# Designing a nanobody against a sirtuin-type protein from Syntrophorhabdaceae

Target, a deacetylase sirtuin-type domain-containing protein (possibly one domain of it): MADNATDRTNIEHSETAQRYDRLRKSIPFIRKPNVLLLTCGISGTFPNEVPLILQMVKEFDAFNEGNDPWNEHDFGAFDFRGEMIFWKIDDHKGHEGYELVLTVMLASEY

Starting nanobody: QVQLQESGGGLVQAGGSLRLSCAASGTIFSLLSVGWYRQAPGKERELVAGITSSGWIVYADSVKSRFTISRDNAKNTVYLQMNSLKPEDTAVYYCAAFPEDDPDTDYWGQGTQVTVSS

The site centred on the target's loop from Ile27 to Pro33, flanked by helical residues including Lys25, Ser26 and Lys58. Numbering is sequential along each chain, not by an antibody scheme. All structures and binding changes here came from computation, not experiment. Each candidate was built on, and compared with, the best design so far, called the parent.

## CDR3 and its CDR1 neighbours

The first candidate was Pro99Leu, at a CDR3 position with no steady target contact. It was predicted to be advantageous and became the parent. Leucine made no steady contact either, and binder Ser33 loosened against target Phe29, so the gain may have come from freeing the loop's backbone.

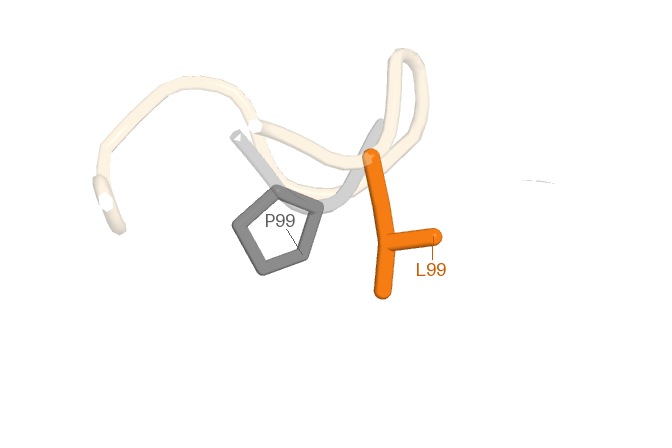
Pro99Leu, with no target residue near enough to draw; close-ups show old side chains gray, new ones orange and target residues blue. Only one of the repeated predictions is pictured each time, with dashes for its possible hydrogen bonds; the discussion ignores those that don't recur across predictions.

Ser33Phe+Gly35Met+Asp106Glu changed two CDR1 residues that grazed target Phe29, plus CDR3's salt bridge to target Arg31. Affinity was expected to fall sharply. The complex could not be modelled reliably, perhaps because the added bulk crowded Phe29.

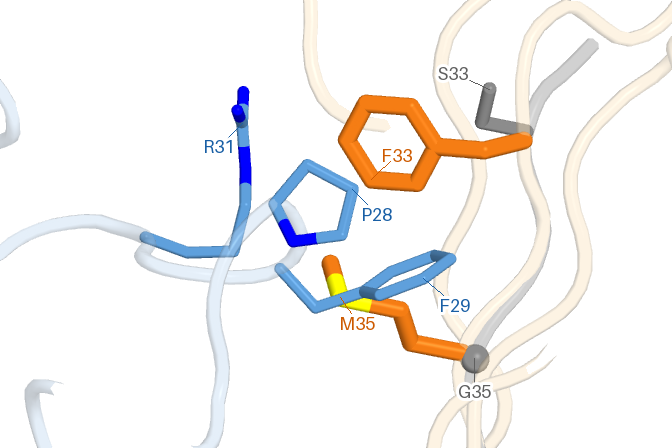
Ser33Phe and Gly35Met, overlaid on the parent's pose, near target Pro28, Phe29 and Arg31.

Pro103Phe+Asp104Trp+Asp106Tyr replaced residues with backbone hydrogen bonds to target Arg31 (Pro103) and Lys32 (Asp104), along with the Arg31 salt bridge. The prediction was severely damaging, with no dependable binding mode. Trading two acids for aromatics probably suited this basic patch poorly.

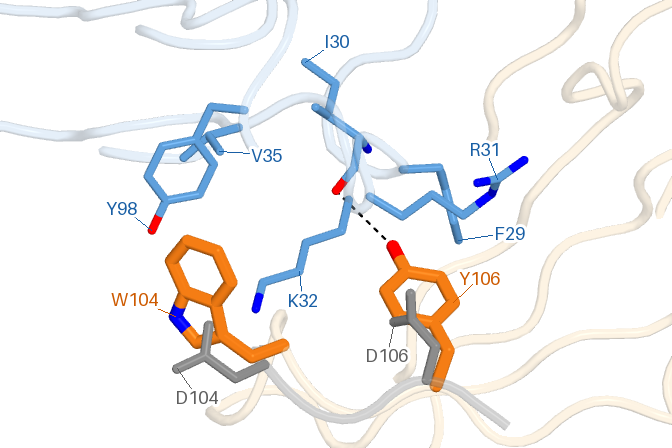
Asp104Trp and Asp106Tyr near target Arg31 and Lys32.

## CDR2 and the surroundings of target Phe29

In Ile51Leu+Trp56Phe, the isoleucine only brushed target Phe29, while the tryptophan lay against target Ile27, Pro28, Pro51, Leu54 and Gln55. The pair was expected to enhance affinity and was carried forward. Phe56 kept only Pro28, but binder Glu46 gained a salt bridge to target Arg22, and a backbone bond from binder Asp102 to target Arg31 replaced those from positions 103 and 104. The smaller ring may have let the nanobody reseat, though neither mutation was tested alone.

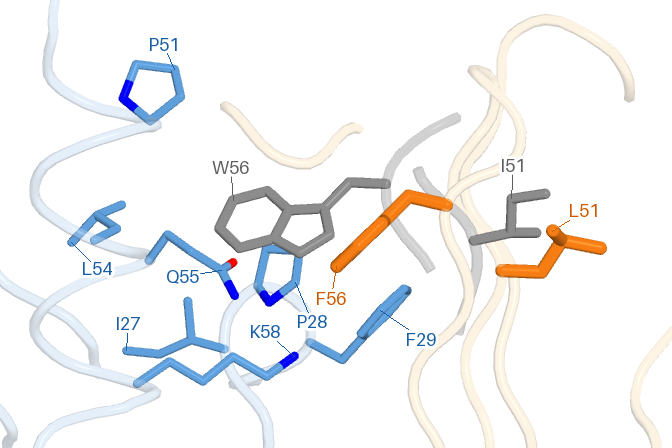
Ile51Leu and Trp56Phe near target Pro28, Phe29, Leu54 and Gln55.

Next came Gly50Val+Phe56Tyr+Leu99Ile. Gly50 skimmed target Phe29, Phe56 rested on target Pro28, and Leu99 by now brushed target Arg31. A large loss of affinity was predicted, and the placement became uncertain. Valine may have intruded on Phe29.

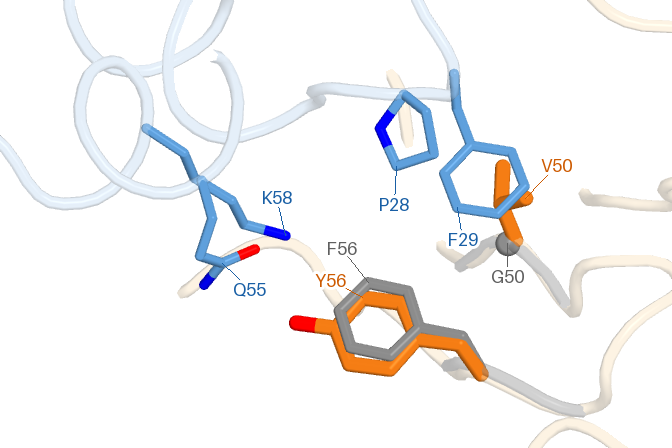
Gly50Val and Phe56Tyr, overlaid on the parent's pose, near target Pro28 and Phe29.

Gly50Val+Thr52Tyr+Asp106Arg altered that glycine, a threonine against target Phe29, and the acid paired with target Arg31. It was predicted to be highly damaging. No credible complex emerged; crowding and repulsion between the arginines were both plausible causes.

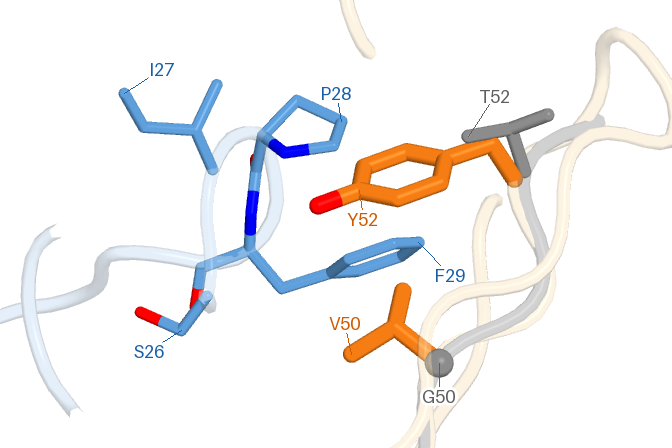
Gly50Val and Thr52Tyr, overlaid on the parent's pose, near target Pro28 and Phe29.

Gly50Glu+Phe98Tyr+Pro103Tyr involved the glycine again, the CDR3 ring touching target Phe29 and Arg31, and a proline now just skirting target Arg31 and Lys32. This was expected to reduce affinity greatly, and the binding mode was unresolved. Burying a charge beside Phe29 would likely be costly.

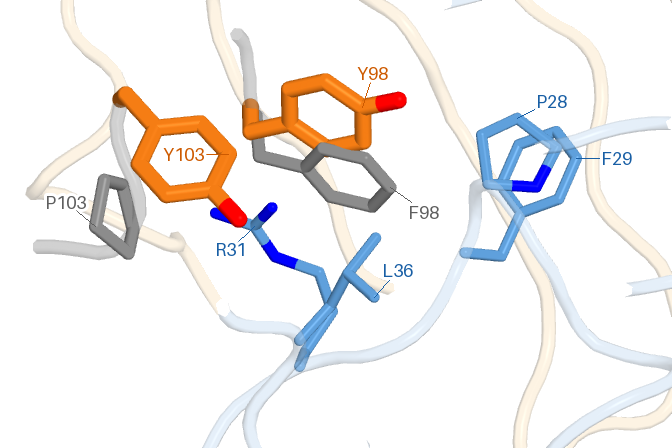
Phe98Tyr and Pro103Tyr, overlaid on the parent's pose, near target Phe29 and Arg31.

Phe98Trp+Asp102Ser+Asp106Tyr changed three partners of target Arg31: the ring against it, a backbone hydrogen bond and the salt bridge. The predicted damage was heavy, leaving no trustworthy arrangement. Lost negative charge or the larger ring could have been responsible.

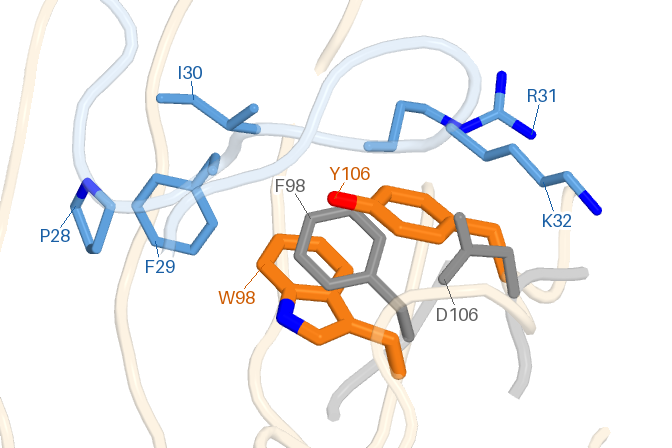
Phe98Trp and Asp106Tyr near target Phe29, Arg31 and Lys32.

Gly50His+Asp106Gln substituted the glycine beside target Phe29 and the acid at target Arg31. Expected affinity dropped steeply, and no clear pose remained. Glutamine could not form a salt bridge, but histidine's bulk might have been enough by itself.

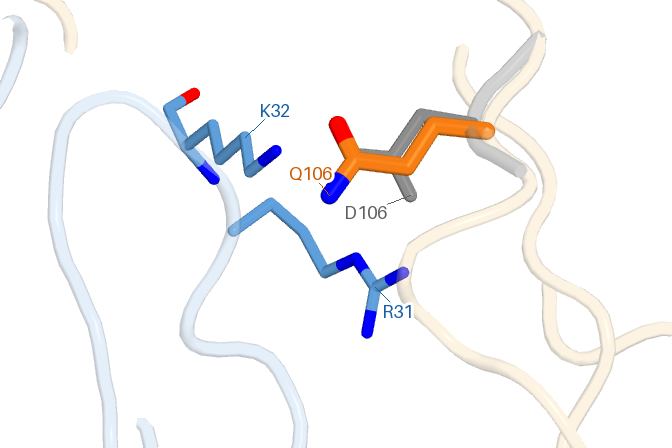
Asp106Gln, overlaid on the parent's pose, near target Arg31 and Lys32.

Gly50Met then changed only the glycine bordering target Phe29. Alone, it was predicted to be severely damaging, with no reliable placement. Glycine probably left room that the target's ring needed, which would fit every earlier substitution here.

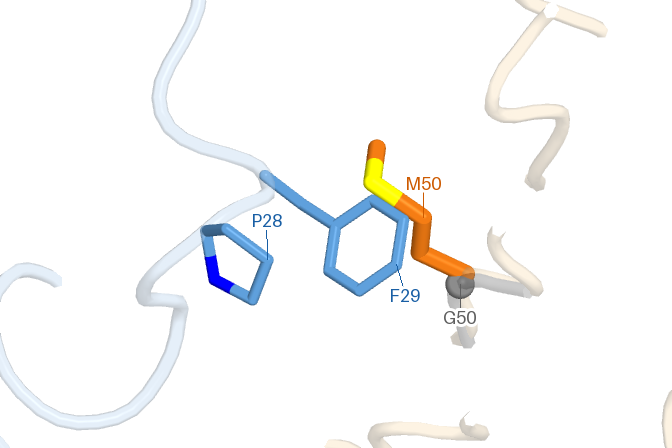
Gly50Met, overlaid on the parent's pose, near target Pro28 and Phe29.

Thr52Ile+Val58Leu+Phe98Asn changed three residues lining target Phe29; Val58 also touched target Lys58, and Phe98 target Arg31. A large reduction in affinity was expected. Ile52 and Leu58 still met Phe29, but Asn98 did not, the nanobody shifted, and binder Asp61 lost its salt bridge to target Lys25. Removing the aromatic ring was a likely contributor.

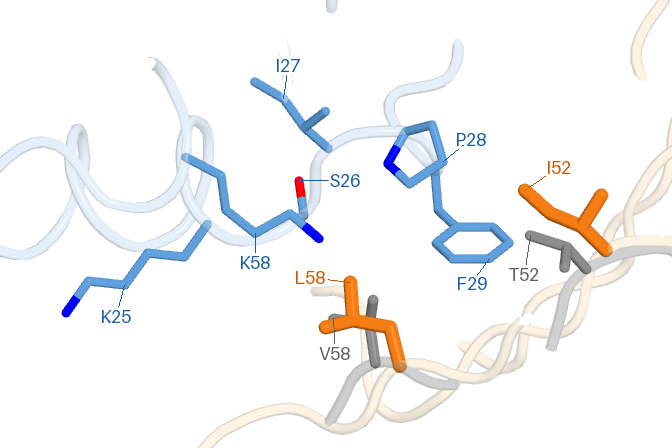
Thr52Ile and Val58Leu near target Ser26, Phe29 and Lys58.

Val58Phe+Phe98Ser revisited two of those contacts with target Phe29. The combination was predicted to be very damaging and gave no convincing complex. A ring at binder position 58 apparently could not replace the one at 98, and may itself have clashed.

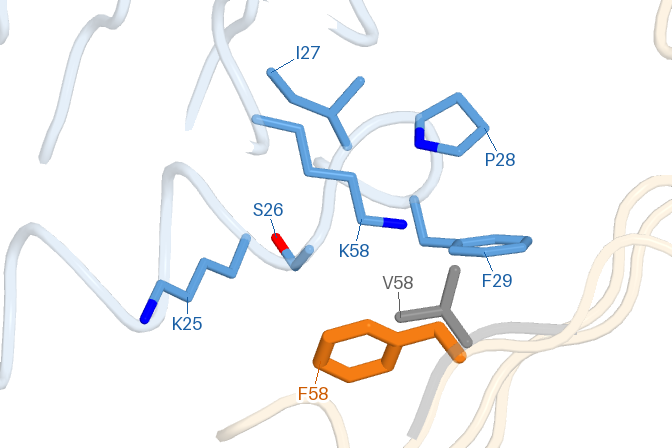
Val58Phe near target Lys25, Phe29 and Lys58.

## The lysine edges and the central loop

Pro103Glu replaced the proline lightly touching target Arg31 and Lys32. It was predicted to be tolerated, with essentially no change, so the parent stayed. Glutamate lay against Lys32 without forming a salt bridge, which may explain the absence of a gain.

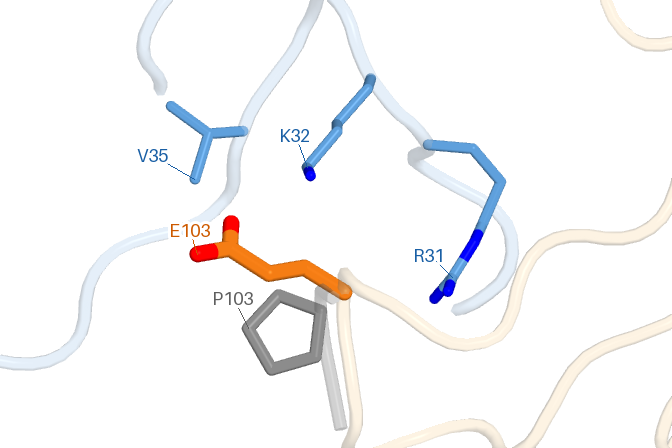
Pro103Glu near target Arg31, Lys32 and Val35.

Ser33Thr+Val58Thr+Pro103Glu combined that mutation with changes to the serine grazing target Phe29 and the valine against target Phe29 and Lys58. Predicted to be advantageous, it became the parent. Thr33 packed against Phe29, Thr58 kept that contact while hydrogen-bonding to Lys58, and binder Arg45 bonded to target Arg31's backbone. Since Pro103Glu alone was neutral, the threonines probably mattered, adding a methyl and a hydroxyl with little change in size.

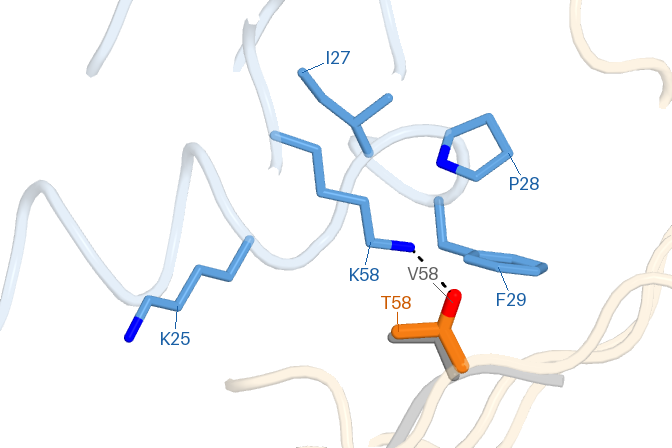
Val58Thr near target Phe29 and Lys58.

Leu51Ile+Leu99Pro restored two starting residues, replacing leucines that lightly touched target Phe29 and Arg31, respectively. It was expected to reduce affinity substantially. Binder Phe98 lost Phe29, and binder Arg45 and Asp102 lost their bonds to Arg31, though Glu103 gained one. Proline may have reshaped CDR3, consistent with the first candidate.

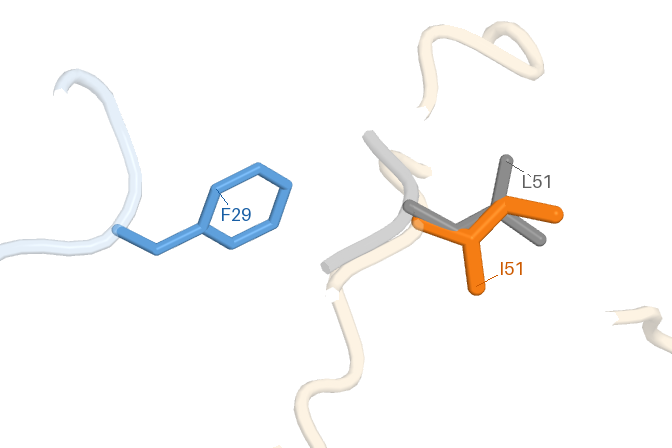
Leu51Ile near target Phe29.

Phe56Leu+Thr58Trp exchanged the ring on target Pro28 and the threonine contacting target Phe29 and Lys58. Severe damage was predicted, and the complex was poorly defined. Tryptophan removed the hydroxyl and was probably too large.

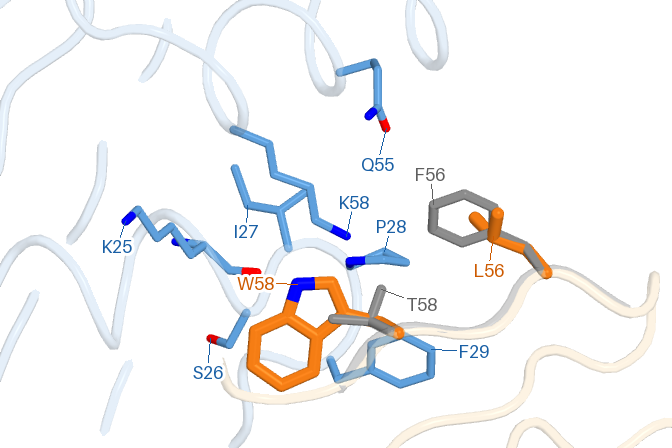
Phe56Leu and Thr58Trp, overlaid on the parent's pose, near target Pro28, Phe29 and Lys58.

Leu51Gln+Asp106Phe changed a marginal contact with target Phe29 and the salt bridge to target Arg31. Affinity was expected to be far lower, with no dependable pose. Losing the ion pair was one explanation; glutamine might also have disturbed the nanobody's own packing.

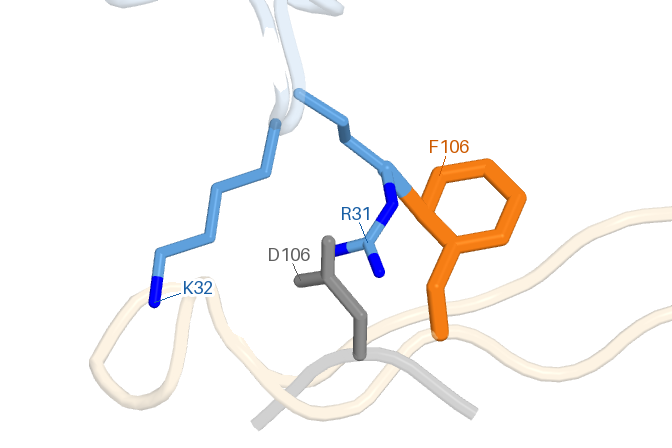
Asp106Phe near target Arg31 and Lys32.

Phe98Tyr added just a hydroxyl to the binder ring touching target Phe29 and Arg31. It was predicted to be highly damaging, and no reliable complex formed. Together with the other substitutions here, this suggested a snug, nonpolar fit.

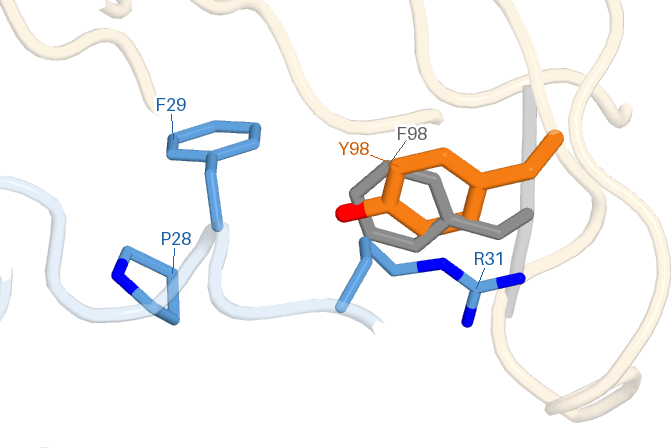
Phe98Tyr near target Pro28, Phe29 and Arg31.

## The interface as a whole

The best design was Ser33Thr+Ile51Leu+Trp56Phe+Val58Thr+Pro99Leu+Pro103Glu, with a confidently modelled interface and far better predicted binding than the start.

Final sequence: QVQLQESGGGLVQAGGSLRLSCAASGTIFSLLTVGWYRQAPGKERELVAGLTSSGFITYADSVKSRFTISRDNAKNTVYLQMNSLKPEDTAVYYCAAFLEDDEDTDYWGQGTQVTVSS

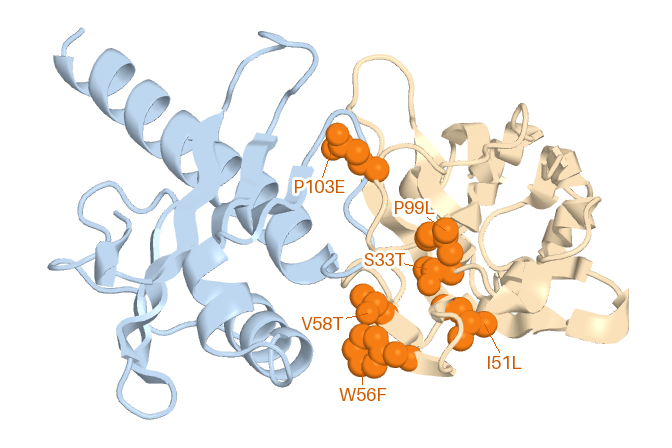
The final complex, target pale blue and binder pale orange, with side chains that differ from the start as orange spheres.

The predictions favored a close-fitting pocket for target Phe29, lined by binder Thr33, Leu47, Thr52, Thr58 and Phe98, with Gly50 leaving space. Binder Phe56 covered target Pro28, and leucine was preferred to proline at binder position 99.

Around that core, they favored acids facing the target's basic residues: binder Asp106 with Arg31, Asp104 with Lys32, Asp61 with Lys25 and Glu44 with Arg19. Thr58's hydroxyl served target Lys58, while framework Tyr37 and Arg45 bonded to the target loop's backbone.

The clearest things to avoid were bulk at binder position 50 and changes to Phe98, each predicted to be damaging in a single mutation. Large residues at binder 33, 52 or 58 and replacements of Asp106 also fared badly in the predictions, but only in combinations, so their individual costs remained uncertain.